# Shaping a minibinder against a Bauldia A/B barrel domain

A phenylalanine on the first strand of the target sits among valines and leucines, where the sheet meets a helical stretch dotted with aspartates. The target is a stress responsive A/B barrel domain from Bauldia, and its partner is an 89-residue minibinder. All structures and outcomes here are computed predictions rather than measurements, so real binding may differ.

Target sequence: MHTHTVFFWLKDDVDESGSEAFWKGLDLLTREPHVRDRRIGKPAATSRDVVDSTYACAIVLRFDDLSDHDAYQVSDEHQAFLDACLGMISRVQVYDVAETD

Starting binder: QSAREAALRAEARRAAMAVMATPRFMDAYKSLIASDDETARGSMEGIRGYSATYTLVKDDSYPGDVANARVTVERDGRVHTFDFTVADI

In silico complex, binder last:
């Protein structure tokens, strides 16, 4: 299993309707057929020194392997997400995790 | 005619997307992002029966290691060109 985790920060000028469009964009993106399991969320209401709660949205996507992740990355669903949503993003942080036995 | 042309373009687009799904294309994208170069180029044969060339150009105006890809595919003397956005998101 390959786990692709992405944290998104949105531009300051993104209003409520823009934020709503971004969430809809994530919902459509994460339904891409290679995605085996998806989690979408926002920062939990937790506070400790090691907790970074400055992001707006997060996705956690599981794929059978890296080949399936690469297919997702070049899919029509991914292209549509970039077309609609890339301009709203101010920062991205990605963590890719290979599962161990 | 028009339906046939649309079908040929749709098949060509599937070939262009298959080019982007190859390890060679993905390695070219990753190498470009890791380098000081602004562009990368490459070619392939035998992608769904097409030959292909591509150009990747960095787009530093967006976060997420963005590059713009222009993919040209050719089969039986017919040439189609498509533009895509590539990002590791």
């Amino acid at each position: 299993m390959h786990t692709h985790t992405v944290f998104f920060w949105l531009k300051d000028d993104v209003d409520e309707s823009g934020s709503e469009a971004f969430w809809k964009g994530l919902d459509l993106l994460t339904r891409e057929p290679h995605v085996r399991d998806r989690r979408i969320g926002k920062p939990a209401a937790t506070s400790r020194d090691v907790v970074d709660s400055t992001y707006a949205c997060a996705i956690v996507l599981r794929f059978d392997d890296l080949s399936d992740h690469d297919a997702y990355q070049v899919s029509d669903e991914h292209q549509a997400f970039l077309d609609a949503c890339l301009g709203m993003i101010s920062r991205v942080q990605v963590y890719d995790v290979a599962e161990t036995d | 005619q028009s339906a046939r042309e649309a079908a040929l373009r749709a098949e060509a687009r599937r070939a262009a997307m298959a080019v982007m799904a190859t390890p060679r294309f993905m390695d070219a994208y990753k190498s470009l992002i890791a380098s000081d170069d602004e562009t990368a180029r490459g070619s392939m044969e035998g992608i769904r029966g097409y030959s292909a060339t591509y150009t990747l150009v960095k787009d530093d105006s967006y976060p997420g290691d963005v590059a713009n890809a222009r993919v040209t595919v050719e089969r039986d003397g017919r040439v189609h060109t498509f533009d895509f956005t590539v990002a590791d998101i």

At the start, binder helices 1 and 2 face the target between D70 and D76, and a binder loop carrying Y62, P63 and V66 lies across target L86 and I89 to V92. Binder strand 4 runs past target Q79 and L82 into a short tail that reaches that phenylalanine, F8. Each variant is compared with the baseline, the best design so far.

## The C-terminal tail

D88S, in the binder's tail, has a positive predicted effect. The aspartate lies close to another negative charge, target D96, while the serine only brushes target Q73 and V94. Since the serine adds so little contact, the benefit probably comes from relieving repulsion. D88S joins the baseline.

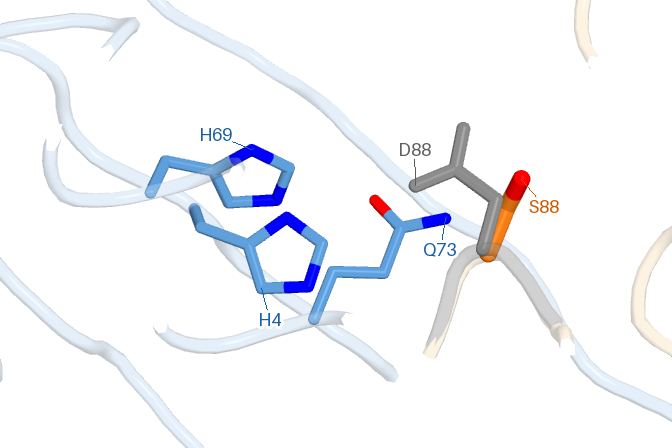
D88S, with the old side chain in gray, the new one in orange, and target H4, H69 and Q73 in blue. Each close-up shows one of several predicted models, with close polar atoms joined by dashes; some don't hold up in repeat predictions, and the text doesn't count them.

At the binder's last residue, I89F is predicted to be neutral. The isoleucine touches target F8 and V92. The phenylalanine keeps these and reaches target V6, F81, L82, L86 and the target's own I89, while its backbone adds a hydrogen bond to target H4. The contacts do not explain why this wider hydrophobic footprint brings no gain, and the baseline keeps isoleucine.

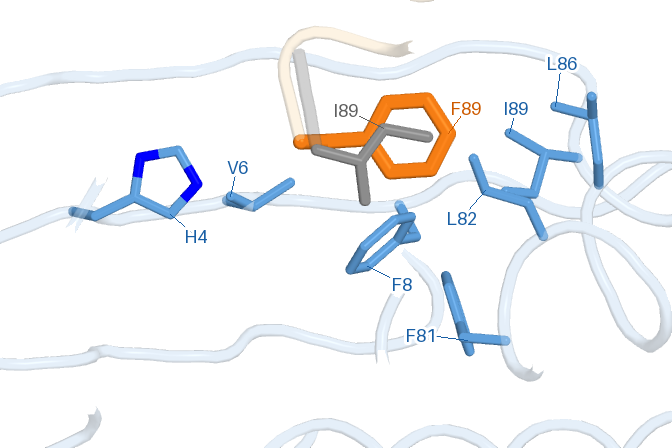
Binder I89F among target H4, V6, F8, F81, L82, L86 and I89.

For M17R, K30L, P63A and I89V together, the predicted effect is strongly negative. On binder helix 1, R17 forms a salt bridge with target D76 and hydrogen bonds to the backbone of target V74 and S75, where methionine simply rests against S75 and D76. On helix 2, however, L30 gives up the salt bridge to target D70, and in the loop A63 no longer reaches target R91 or V92. Binder V89 still meets target F8 and V92, but binder A87 loses its backbone hydrogen bond to target Q73. No single substitution can be blamed, and none is kept.

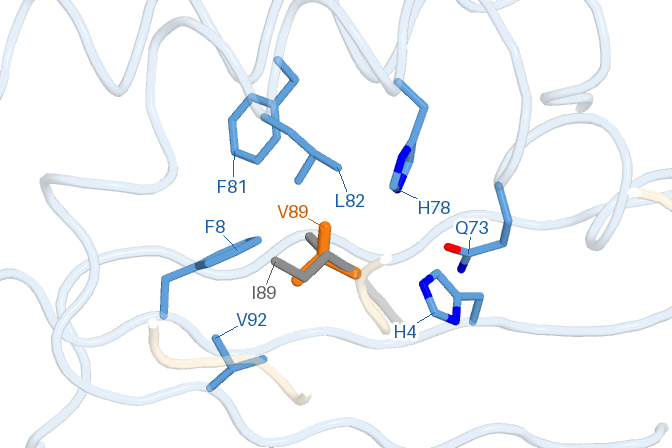
Binder I89V with target H4, F8, H78, F81 and V92.

## Helix 2 and the loop

The predicted effect of K30R on binder helix 2 is neutral. Lysine and arginine both form a salt bridge with target D70, which suggests that either positive side chain serves. The lysine stays.

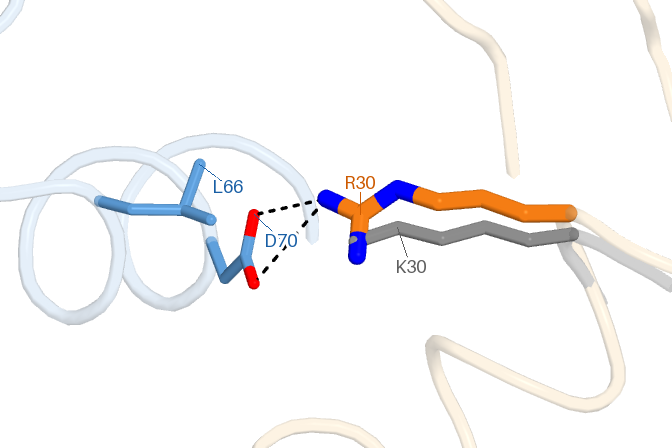
K30R beside target L66 and D70.

Y62H, in the binder's loop, has a strongly negative predicted effect. Histidine keeps the tyrosine's contact with target L86 and adds a hydrogen bond to the backbone of target I89. Elsewhere, binder K30 parts from target D70, binder P63 leaves target V92, and the backbone hydrogen bond to target Q73 passes from binder A87 to binder I89. Such scattered changes suggest that the whole binder settles differently. The tyrosine is retained.

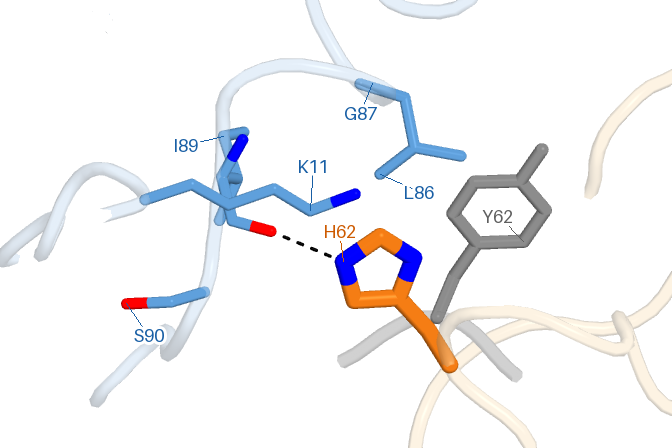
Y62H with target K11, L86, G87, I89 and S90.

## Strand 4 and the surrounding contacts

On binder strand 4, T85V gives a negative predicted effect. Both residues touch target L82 and make a backbone hydrogen bond to target Q79, so the contacts leave the result unexplained. Valine swaps a hydroxyl for a methyl group, which may suit this partly polar surface less well. The baseline keeps threonine.

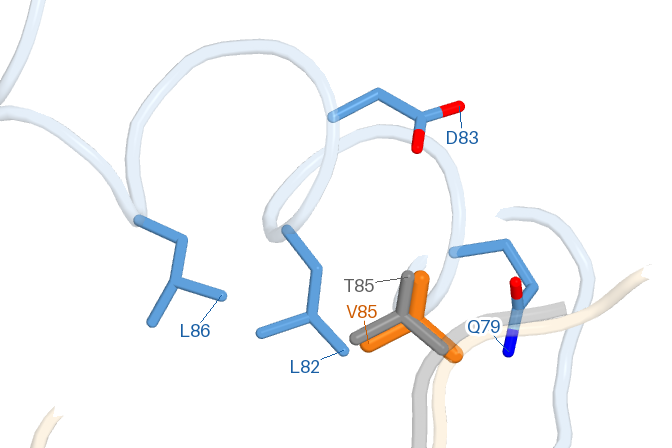
T85V near target Q79, L82, D83 and L86.

Next door, the predicted effect of F84A is strongly negative. The binder's phenylalanine lies against target Q79, which alanine hardly reaches. The ring probably gives the glutamine a broad surface to rest on, and it may also support the binder's own fold. F84 stays.

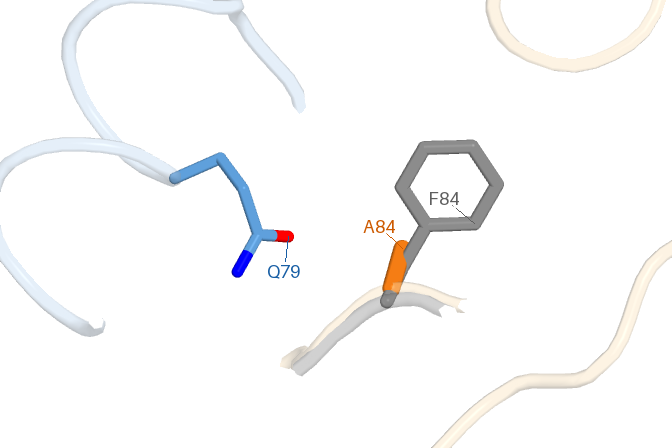
F84A opposite target Q79.

P63V, in the binder's loop, comes out negative in the prediction. Proline spans target I89, S90, R91 and V92, whereas valine misses V92. Binder Y62 picks up target G87, but binder A87 loses its backbone hydrogen bond to target Q73. The same shifts appear in the variant containing P63A, so the rigid proline ring may hold the loop in a shape that fits. The proline remains.

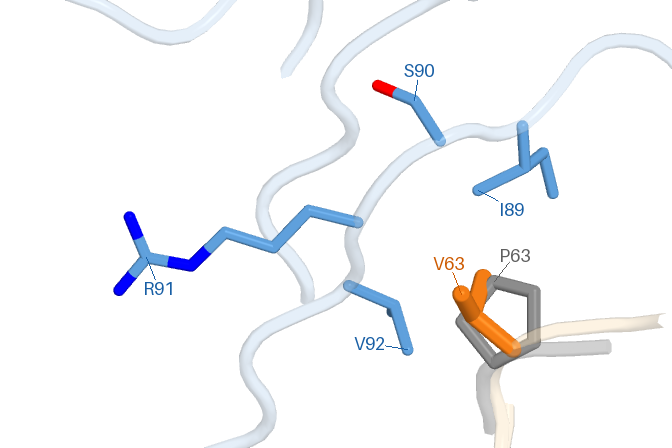
P63V along target I89, S90, R91 and V92.

With A87W at the base of the binder's tail, the predicted effect is negative. Alanine touches target L82 and makes the backbone hydrogen bond to target Q73. Tryptophan extends to target L86, I89 and V92, but the Q73 bond moves to binder I89, which leaves target F8. Binder K30 and P63 also lose target D70 and V92, respectively. The large ring seems to win its contacts by displacing others, and it is not kept.

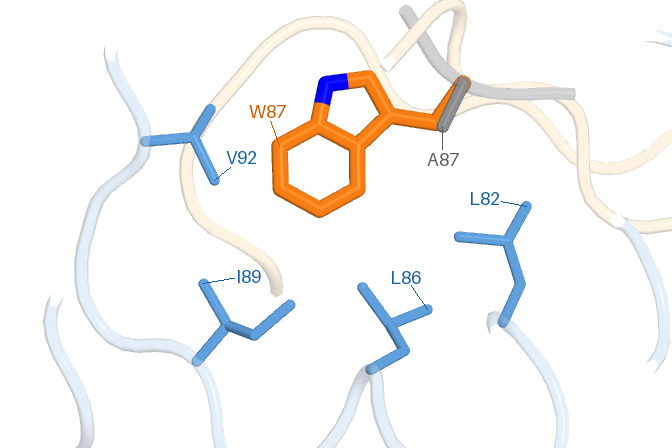
A87W against target L82, L86, I89 and V92.

## Helix 1, strand 4 and the tail

The variant combining R13H, M17F, Y29I and V66S has a strongly negative predicted effect. In the baseline, binder R13 pairs with target D76, M17 rests on target S75 and D76, Y29 on helix 2 grazes target Q73, and V66 in the loop meets target L86. The variant cannot be placed reliably on the target, so its contacts are unknown. Losing a positive charge and a hydrophobic loop contact could both matter, but the causes cannot be separated. The baseline is unchanged.

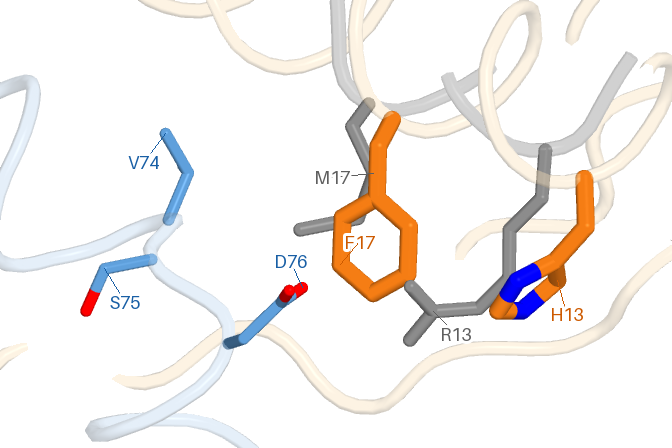
M17F and R13H near target V74, S75 and D76.

Y62F, V86S, A87M and I89H, made together, also give a strongly negative predicted effect. Beforehand, binder Y62 touches target L86, V86 skims target Q73 and L82, A87 sits on target L82, and binder I89 reaches target F8 and V92. Afterwards, the prediction offers no trustworthy arrangement of the complex. A polar histidine may be a poor match for the hydrophobic patch around F8, though any of these substitutions could contribute. All are dropped.

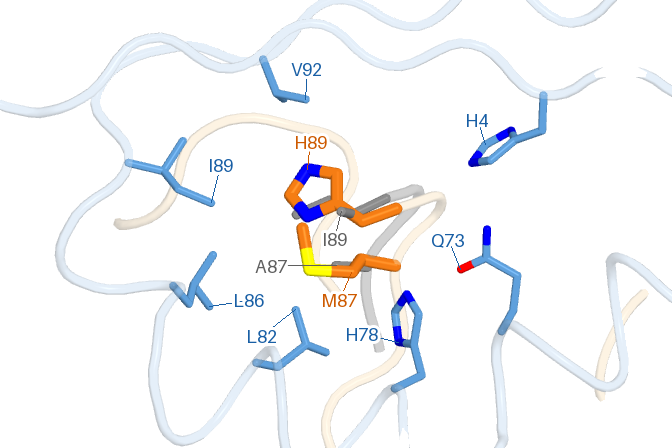
Binder I89H and A87M with target H4, Q73, H78, L82, L86, I89 and V92.

For A87F in the tail, the predicted effect is strongly negative. The ring adds target L86 and V92 to the alanine's contact with L82, and the backbone hydrogen bond to target Q73 again shifts to binder I89. Binder M20 loses target V74, K30 loses target D70, and P63 loses target V92. Both aromatics tried here appear to crowd the binder out of position, although size alone cannot explain why phenylalanine fares worse than tryptophan. Alanine stays.

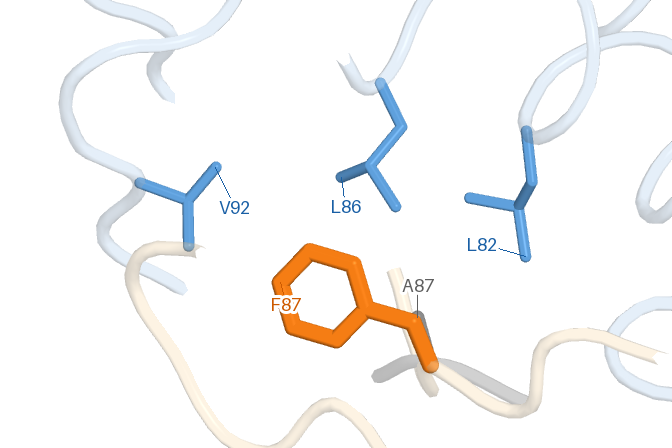
A87F against target L82, L86 and V92.

T85N on strand 4 carries a negative predicted effect. Asparagine touches target L86 but gives up the threonine's contact with target L82 and its backbone hydrogen bond to target Q79. Binder A87 loses target Q73, binder I89 moves from target F8 toward Q73 and L82, and binder P63 loses target V92. The strand may be slipping and taking the tail with it. The substitution is discarded.

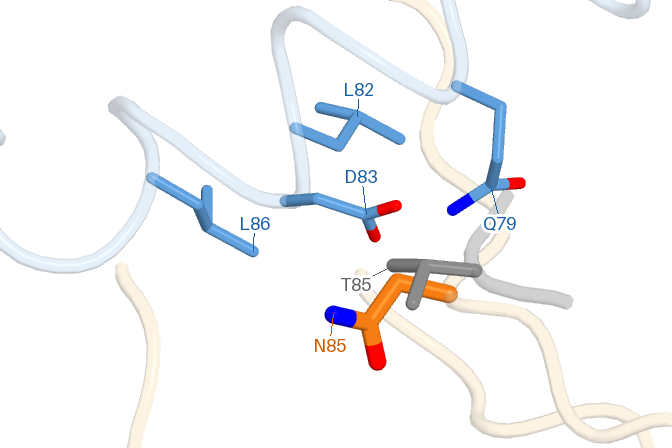
T85N near target Q79, L82, D83 and L86.

When M17R, A21K, T85Y and I89F are combined, the predicted effect is positive. On binder helix 1, R17 trades the methionine's nonpolar contacts for a salt bridge with target D76, hydrogen bonds to the backbone of target V74 and S75, and contact with target Q79. K21 lies against target V74, which alanine only grazes, and also pairs with D76. On strand 4, Y85 keeps the threonine's contacts and extends to target L86, while binder F89 spreads over target F8, F81, L82, L86, I89 and V92.

Around these positions, binder R13 releases target D76, M26 replaces M20 against target V74, S88 gains a backbone hydrogen bond to target Q73, and P63 leaves target V92. Positive charges around an aspartate and rings on a hydrophobic surface are plausible gains, but the credit belongs to the set: I89F alone is neutral, and M17R also appears in a strongly negative variant. All four substitutions enter the baseline.

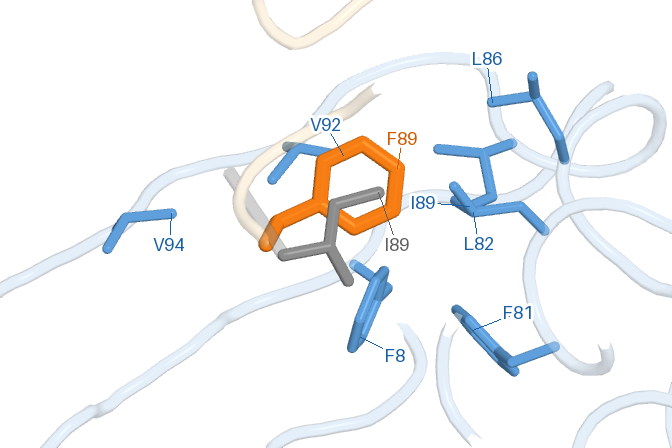
Binder I89F among target F8, F81, L82, L86, I89, V92 and V94.

## The loop and the helical face

On this baseline, Y62H has a neutral predicted effect. Both side chains touch target L86, and this time neither the hydrogen bond to target I89 nor the distant losses appear. The revised interface may hold the binder in place more firmly, which would explain why the cost of the same substitution depends on its background. Tyrosine is kept.

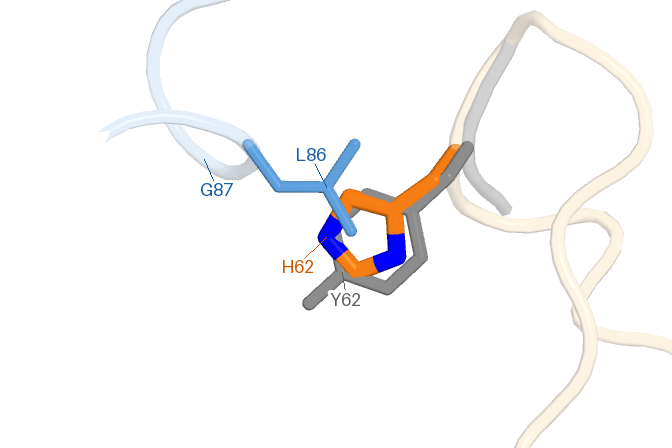
Y62H beside target L86 and G87.

M26L, on binder helix 2, yields a positive predicted effect. Methionine touches target V74, and leucine touches both V74 and D70. The backbone hydrogen bond to target Q73 now comes from binder A87 instead of S88, and binder F89 gains a backbone hydrogen bond to target Y72 while losing target L86. The branched, less flexible leucine may seat the helix more snugly. M26L is carried forward.

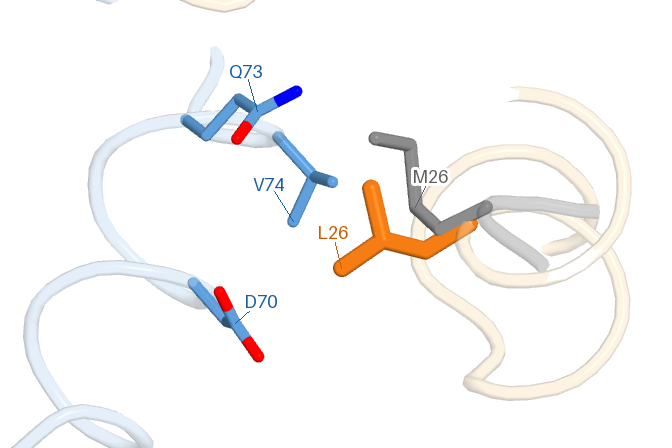
M26L facing target D70, Q73 and V74.

The predicted effect of M20I on binder helix 1 is negative. Either residue makes only glancing contact with target V74 and Q79, and the other change is added contact between binder R17 and target D76, so the interface offers no clear explanation. Isoleucine branches close to the backbone and may fit the helix less comfortably. Methionine stays.

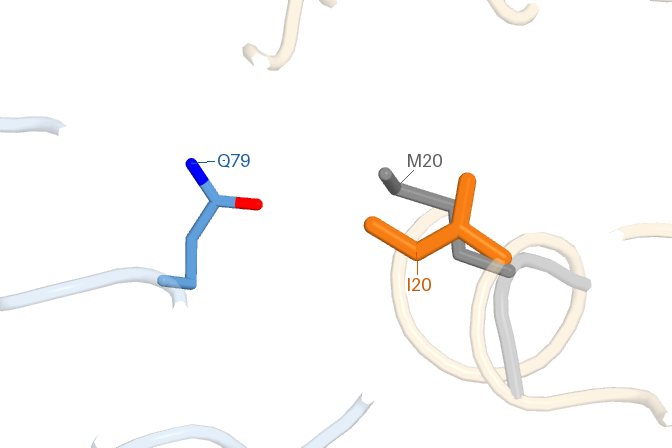
M20I near target Q79.

## The whole interface

The best design carries M17R, A21K, M26L, T85Y, D88S and I89F. Relative to the start, their combined predicted effect is strongly positive, and the interface is modelled with confidence.

Final binder: QSAREAALRAEARRAARAVMKTPRFLDAYKSLIASDDETARGSMEGIRGYSATYTLVKDDSYPGDVANARVTVERDGRVHTFDFYVASF

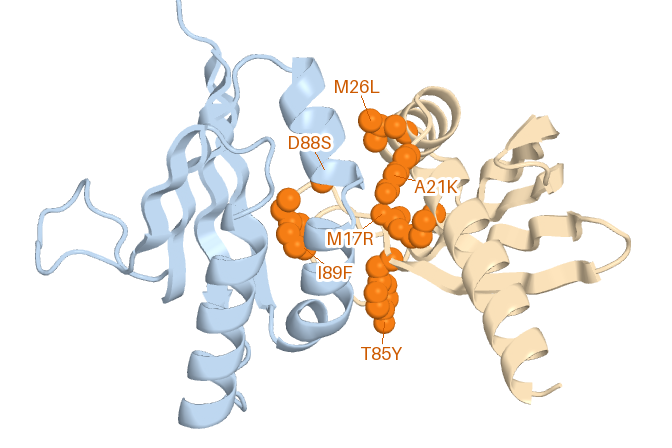
The final complex, with the target in pale blue, the binder in pale orange, and side chains that differ from the start as orange spheres.

Along the target's acidic helical stretch, the predictions favor positive side chains: binder R17 and K21 at target D76, and lysine or arginine at binder position 30 for target D70. They prefer leucine to methionine at position 26, against target D70 and V74. On the hydrophobic surface, the favored design places binder Y85 over target L82 and L86 and binder F89 in the patch around target F8, although these two, like R17 and K21, show a benefit only as part of a group.

The predictions also favor keeping the binder's F84 ring against target Q79, its proline at 63 against target I89 to R91, and a small alanine at 87, along with the backbone hydrogen bonds from strand 4 and the tail. Binder Y62 and V66 cover target L86, with tyrosine a safer choice than histidine across backgrounds. They disfavor a negative charge at binder position 88 near target D96, aromatic bulk at 87, valine or asparagine at 85, and isoleucine at 20.